# An antibody Fv against ribosomal protein L7ae

The binder covers a surface of 50S ribosomal protein L7ae built mainly from helices and loops, where lysines and acidic residues surround a hydrophobic patch. All effects on binding described here, like the structures behind them, are computed estimates that await experimental testing.

Target: MVEDIKSVYGFIEKVAEKGKIVKGVNEVTKHIERGNAKLVVSAQDVDPKEIVMHLPILCKEKGVPFIEVPSKTELGKSAKLPVNCSSIAIIDFGGLDDEAKNIIEKLTNK

Starting Fv: VH: QVQLVQSGAEVKKPGSSVKVSCKASGGSFSFYNMHWVRQAPGQGLEWIGRIIPYSDFTNYNQKFKGRATITADKSTSTAYMELSSLRSEDTAVYYCARGDELFSDSMGYWGQGTLVTVSS VL: QIQLTQSPSSLSASVGDRVTITCSASSSDGDLYWYQQKPGKAPKAWIYYADTLASGVPSRFSGSGSGTDYTLTISSLQPEDFATYYCQQFYSDSWTFGGGTKVEIK

Backbone model:
Amino acid sequence: MVEDIKSVYGFIEKVAEKGKIVKGVNEVTKHIERGNAKLVVSAQDVDPKEIVMHLPILCKEKGVPFIEVPSKTELGKSAKLPVNCSSIAIIDFGGLDDEAKNIIEKLTNK
Amino acid sequence: QVQLVQSGAEVKKPGSSVKVSCKASGGSFSFYNMHWVRQAPGQGLEWIGRIIPYSDFTNYNQKFKGRATITADKSTSTAYMELSSLRSEDTAVYYCARGDELFSDSMGYWGQGTLVTVSS
Amino acid sequence: QIQLTQSPSSLSASVGDRVTITCSASSSDGDLYWYQQKPGKAPKAWIYYADTLASGVPSRFSGSGSGTDYTLTISSLQPEDFATYYCQQFYSDSWTFGGGTKVEIK
């Protein structure tokens, strides 16, 4: 569990460098609706929670994999931001396909 | 090496149904979106629908008005497209096409096509 | 609904000619793709994201455009380039093909 979450933050850091991500709830929501979000990651410690509550519902409606991580601070850091980040969407895995499959299988199939 | 192998040609009567299969090789079937596209003789390409095998989520072209049903069997790495209430204008080559990246819809791999002929 | 208008519907050209095919989309928010199809064969992905050539596509092909107007250009037509080319746009669960442009030998 903790090791799986650390690997998610590390994976996001690699994708931020080699692939394409969008950051922030508004951009994430837009890309889910456009149909080009491939994986959505949301932080659990967002306050108020209403900021991100729609994301899991929207992802289900669009067939998009959805993962929660504990820390908006760690999410922001892994997304190469100097500030906290409530959510990101991956648009292009940047050739990190095997790592992406492992993460999605572990964390979205419970 | 990704290959998409489709079932053989079919001749059908109006009002009947056809179910075309598309078997994918290359592994990780659940992670690659599968599309169905048809082409009537001498005509252009027409998108029918798509399935995301990971979630079984489907999208359909409204033109088919509930006549098309797309499914996937992860255990056999096979996608299916069933078209009901066939009419002569449904005569076409039916293609499956797979995304070339995880969850991508940029139809990078295509099956050989399946001719479905609807005649009285 | 996305509408794609492809122009011309057909053209005749000689080996060595510069060929330009256009695709006009009704939505500026979608991703644009090009496919090549030869008679009796399945289509092949040709250009991704308006301007990125698929693996194995010769450098004489290029794609450009953004928003609603896109082009596929062949700088010097070769015998193997005689085919039908389709544009395709994806936006918000809608996948639409253009009507195709048949490139024929003169």

Numbering is sequential along each chain. At the start, heavy-chain F31, L102 and F103 cover target P65, F93, I104 and their charged neighbours. Heavy-chain F57 lies against target E61 to G63, while the light chain meets target E33 to G35 and K62.

## The hydrophobic patch and its rim

Heavy-chain F31Y/F103R with light-chain F90T ranks far worse than the start. No reliable binding pose emerges. Arginine plausibly suits target P65 and I104 less well than phenylalanine does, but the three effects cannot be separated.

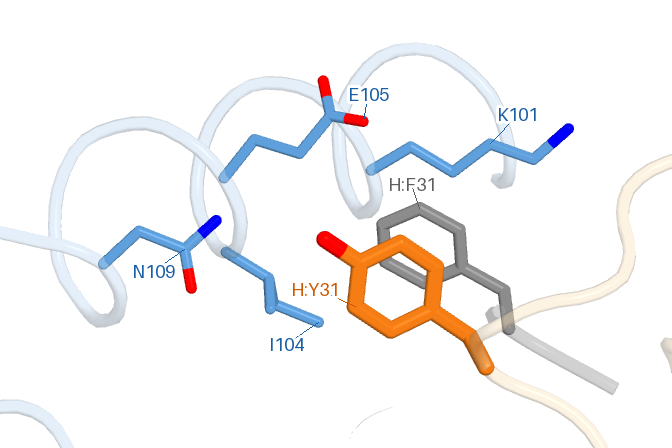
Heavy-chain F31Y is laid onto the earlier pose near target K101, I104 and E105, with the old side chain gray, the new one orange and target residues blue. Only one of the repeated predictions is pictured each time, with dashes for its possible hydrogen bonds; the discussion ignores those that don't recur across predictions.

Heavy-chain S30T alone gives a predicted loss. Neither side chain holds a steady target contact, but nearby heavy-chain S28 loses its hydrogen bond and packing with target K101. The branched threonine may shift the loop.

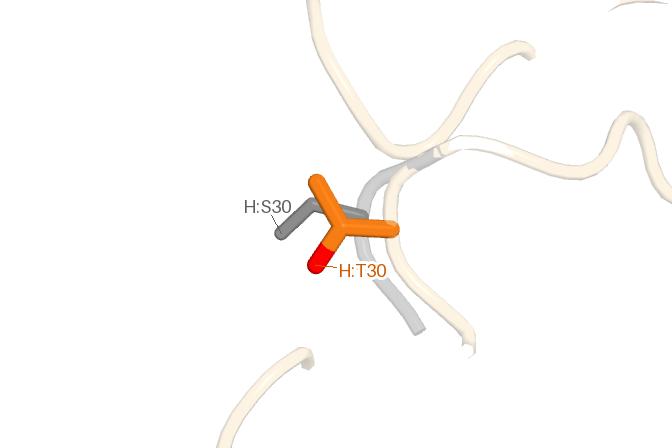
Heavy-chain S30T is shown with no target residue close enough to draw.

Heavy-chain E101D/D105N ranks better and becomes the best design so far. Shortening residue 101 gives up a salt bridge to target K38 and exchanges one like-charged neighbour, target D92, for another, D97. Heavy-chain N105 gains a hydrogen bond to the backbone of target G35. That bond and the reduced negative charge may outweigh the lost bridge.

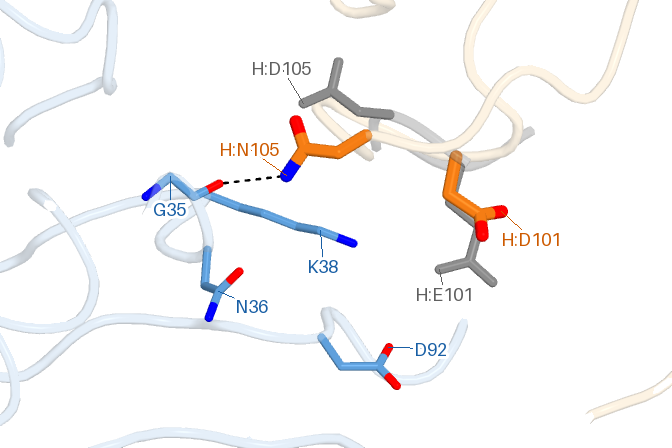
Heavy-chain E101D/D105N appears with target G35, N36, K38 and D92.

## The light-chain loops and CDR-H2

Light-chain W95L brings a predicted gain and is carried forward. Neither residue steadily touches the target, so the effect is probably indirect, with the smaller side chain letting the loops resettle. Light-chain D29 and Y91 now rest against target R34, heavy-chain Y54 hydrogen-bonds to the backbone of target I104, and heavy-chain D101 no longer sits close to target D97.

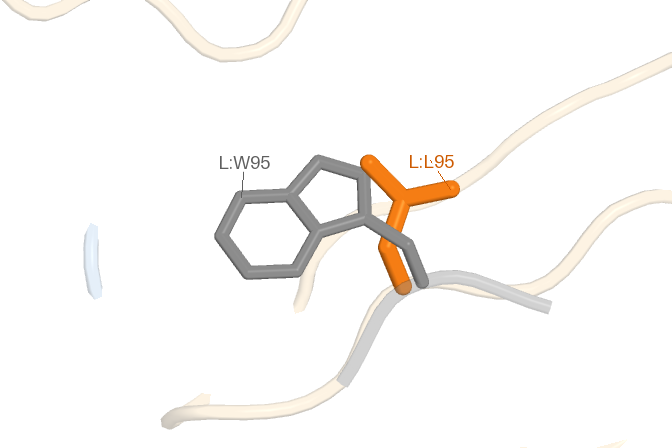
Light-chain W95L is shown with no target residue within drawing range.

Heavy-chain S30T/Y54L with light-chain D93T ranks better, and all three replacements are kept. Light-chain T93 packs against target K62, which the aspartate was by now only grazing; its methyl group may suit the lysine's hydrocarbon stem. Heavy-chain L54 gives up hydrogen bonds to target I104 and T108, and heavy-chain S28 loses its bond to target K101. Since S30T alone ranks worse, the benefit probably comes from the other replacements, although the background has also changed.

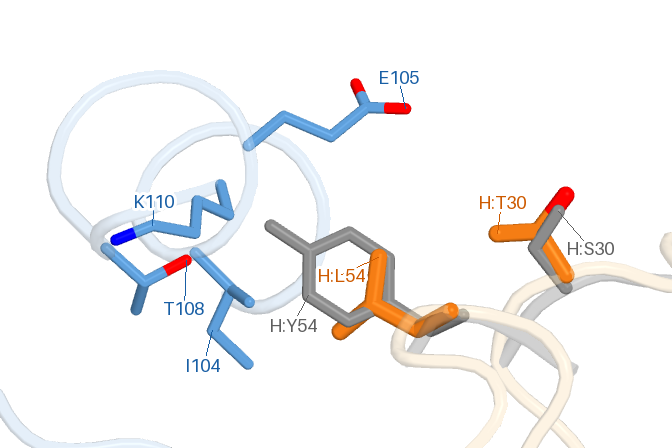
Heavy-chain S30T/Y54L appears with target I104, E105, T108 and K110.

Heavy-chain N105D with light-chain D31Y/S92A produces a large predicted loss. Light-chain A92 keeps the backbone hydrogen bond to target R34 but has no hydroxyl to offer target K62. Light-chain D29 loses its backbone bond to target R34, and heavy-chain residue 105 is charged again. New packing of light-chain Y31 against target N36 apparently cannot compensate.

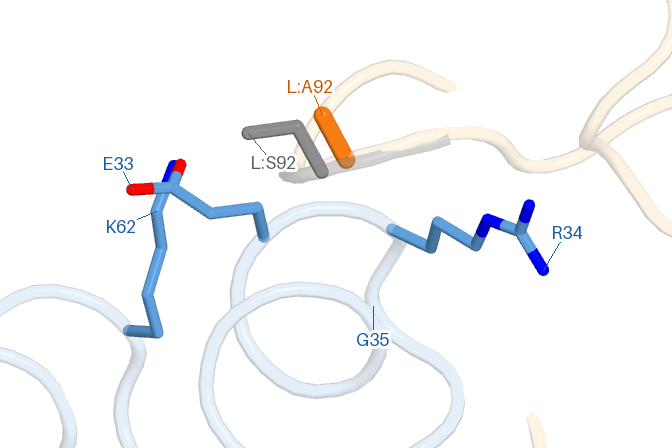
Light-chain S92A is drawn beside target E33, R34, G35 and K62.

Heavy-chain F57N leaves the ranking about level and is not adopted. The ring's packing along target E61 and K62 gives way to a hydrogen bond with the E61 backbone, while contact with target G63 persists. Together with new hydrogen bonds elsewhere, this polar contact seems a fair exchange for the ring.

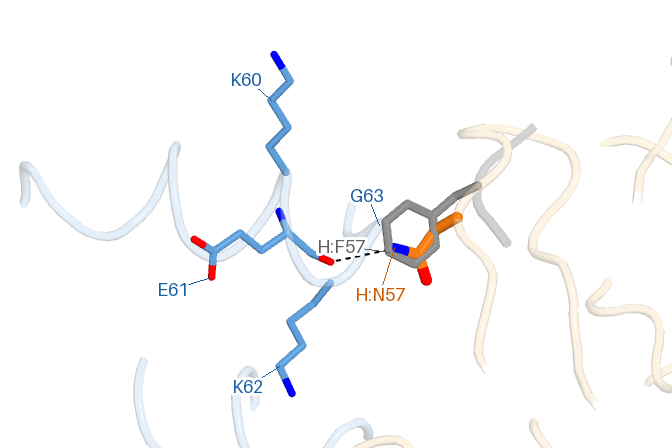
Heavy-chain F57N is drawn beside target K60 to G63.

Heavy-chain L54I with light-chain S92D also ranks about the same and is set aside. Isoleucine, like leucine, only brushes the helix around target I104. Light-chain D92 turns the hydrogen bond with target K62 into a salt bridge, whose benefit may be offset by the cost of stripping water from a charge.

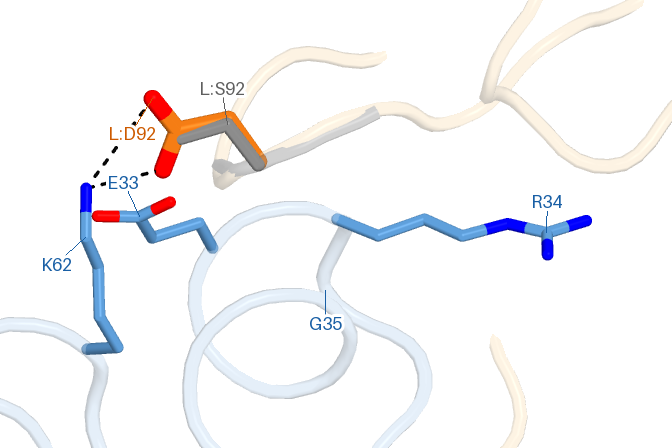
Light-chain S92D appears with target E33, R34, G35 and K62.

## CDR-H3 and the loops around it

Heavy-chain F31Q/F57Q/S104W ranks far worse than the best design so far. The variant has no dependable pose, so its contacts cannot explain the result. It removes two packing rings and adds bulk where serine just reached target K38, and either change could be costly.

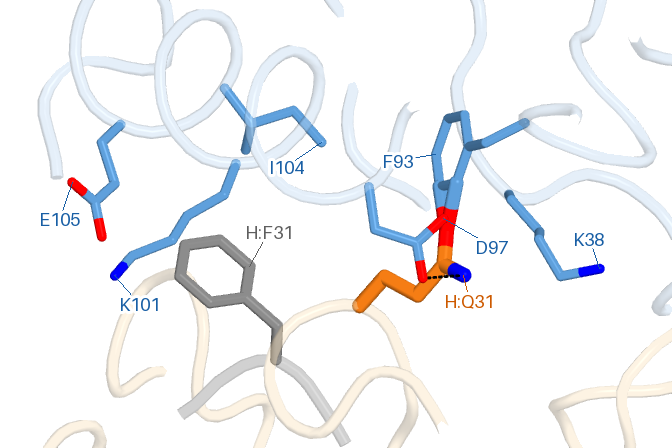
Heavy-chain F31Q is shown with target residues including K101, I104 and E105.

A large predicted loss follows heavy-chain F31Y/F103G with light-chain L95W. The pose is again uncertain. Glycine removes the ring that lay against target K38, P65, F93 and I104 and probably loosens the loop, while the light-chain replacement undoes an earlier gain.

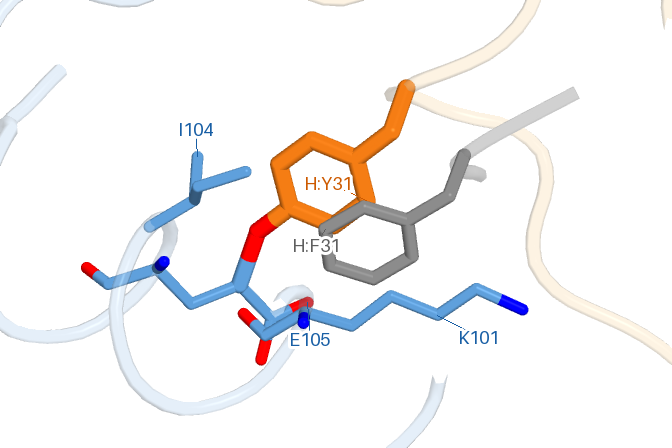
Heavy-chain F31Y is drawn beside target K101, I104 and E105.

Heavy-chain F57V/L102D ranks worse. The aspartate forms a salt bridge with target K101, but it sacrifices leucine's packing against target F93 and sits near the negative target D97. Valine reaches only target G63, and heavy-chain F103 slips off target I104. New polar contacts, including one from heavy-chain D101 to target K38, seem not to repay the lost packing.

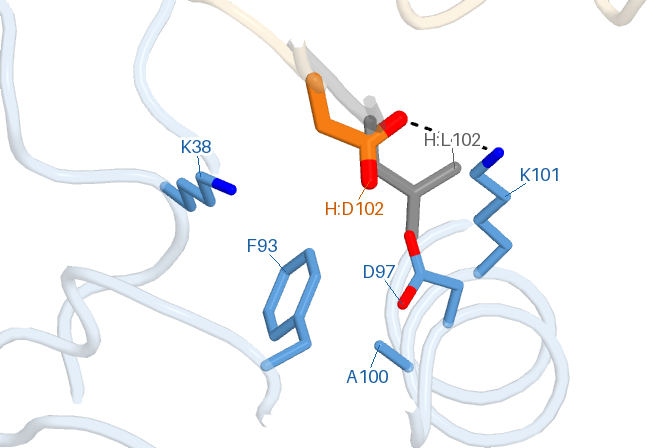
Heavy-chain L102D appears with target K38, F93, D97 and K101.

Heavy-chain F31Y/F103W with light-chain S92W ranks far worse. No trustworthy pose is found. All three side chains grow, so crowding is a reasonable guess, and keeping both heavy-chain positions aromatic is not enough in this combination.

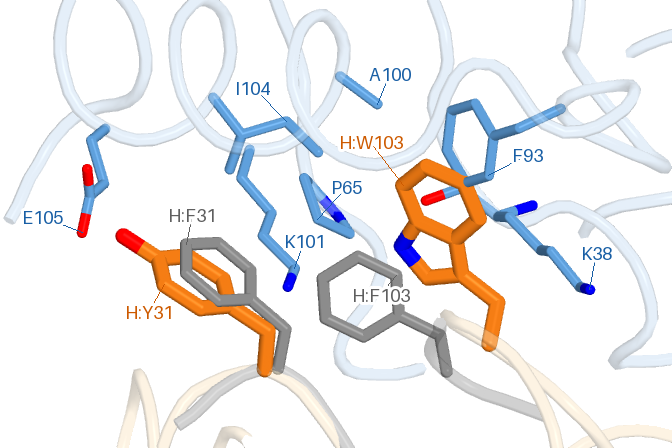
Heavy-chain F31Y/F103W is laid onto the earlier pose near target P65, F93, K101 and I104.

For heavy-chain L54W/L102K with light-chain D31T, the predicted loss is large. The Fv cannot be placed with confidence. Lysine would bring a charge beside target F93 and K101, where leucine packed, though the bulky tryptophan could also contribute.

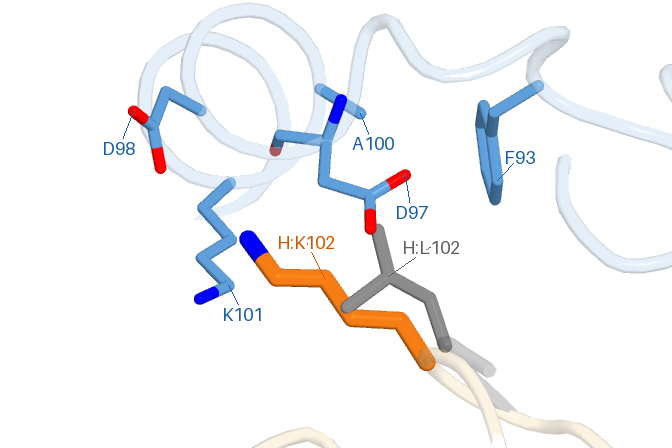
Heavy-chain L102K is laid onto the earlier pose near target F93, D97 and K101.

## Around target R34 and G63

Heavy-chain I52T with light-chain S92F ranks far worse. The new ring lies against target R34 and the backbone bond there survives, but the hydrogen bond to target K62 is gone. Light-chain D29 also loses its hold on target R34, perhaps displaced by the ring. Heavy-chain T52 drops a faint contact with target G63.

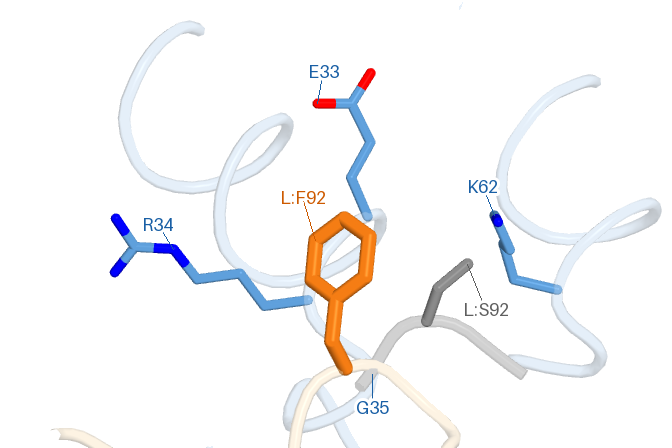
Light-chain S92F is drawn beside target E33, R34, G35 and K62.

## Around target K101

Heavy-chain S28I/L102N gives a large predicted loss. No clear pose remains. Asparagine is close to leucine in size but polar, so it probably makes a poor partner for target F93 and the stem of target K101. The isoleucine, replacing a serine that only skimmed that lysine, may share responsibility.

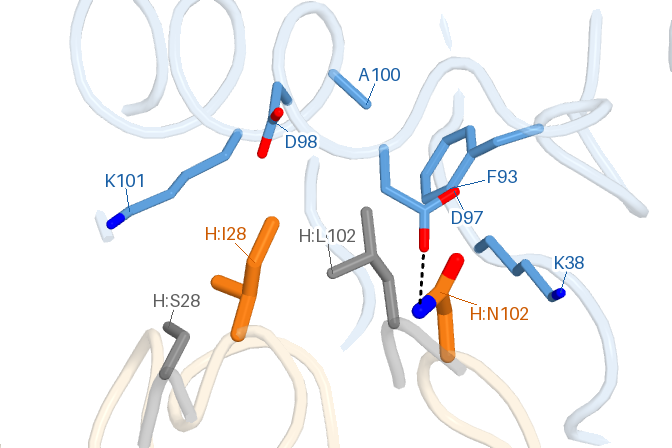
Heavy-chain S28I/L102N appears with target K38, F93, D97 and K101.

Heavy-chain S28D/F31K makes little predicted difference and is not kept. Heavy-chain D28 forms a salt bridge with target K101. Heavy-chain K31 pairs with target D98 and still lies along target K101, but leaves target I104 and E105. The charge pairs, with closer packing by heavy-chain L54, appear to balance the missing ring.

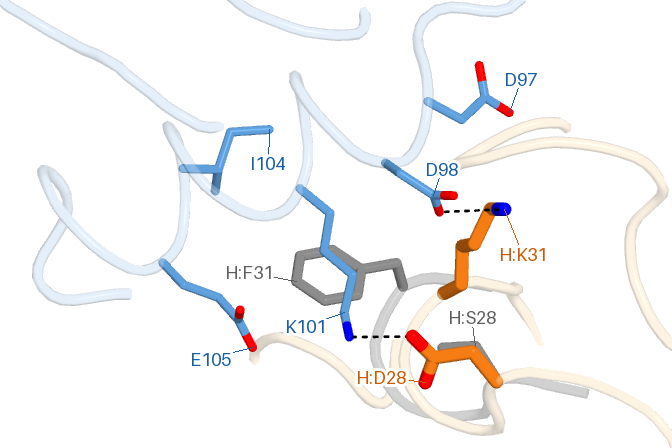
Heavy-chain S28D/F31K is shown with target D98, K101, I104 and E105.

## The whole interface

The best design overall carries heavy-chain S30T/Y54L/E101D/D105N and light-chain D93T/W95L. It ranks far better than the start, and its interface is predicted with confidence.

Final Fv: VH: QVQLVQSGAEVKKPGSSVKVSCKASGGSFTFYNMHWVRQAPGQGLEWIGRIIPLSDFTNYNQKFKGRATITADKSTSTAYMELSSLRSEDTAVYYCARGDDLFSNSMGYWGQGTLVTVSS VL: QIQLTQSPSSLSASVGDRVTITCSASSSDGDLYWYQQKPGKAPKAWIYYADTLASGVPSRFSGSGSGTDYTLTISSLQPEDFATYYCQQFYSTSLTFGGGTKVEIK

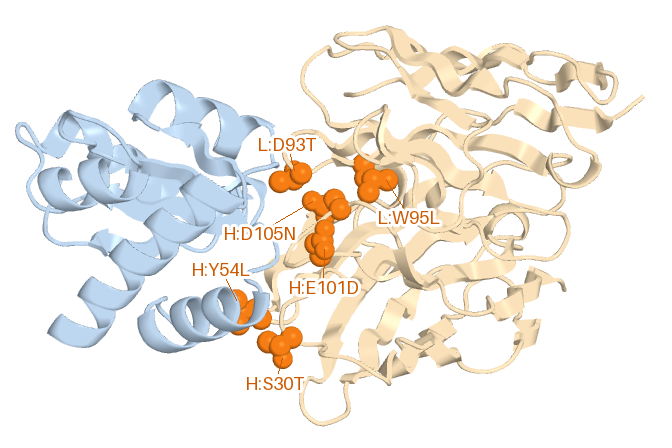
The final complex has the target in pale blue, the binder in pale orange and the side chains that differ from the start as orange spheres.

The predictions favor a hydrophobic centre, with heavy-chain L102 and F103 covering target F93, P65 and I104. Every variant that alters either ranks worse, although always alongside other replacements. Heavy-chain F31 and F57 extend the packing, and polar alternatives break even in variants that supply new hydrogen bonds or salt bridges.

Around target R34 and K62, the predictions favor light-chain D29 and Y91 against the arginine, a small hydrogen-bond acceptor at light-chain 92, and leucine over tryptophan at light-chain 95. Neutral residues at light-chain 93 and heavy-chain 105 accompany gains, though neither is tested alone. The choices to avoid are charged or polar side chains at the centre, a marked change of size at heavy-chain 103, and replacements at light-chain 92 that abandon its polar link to target K62.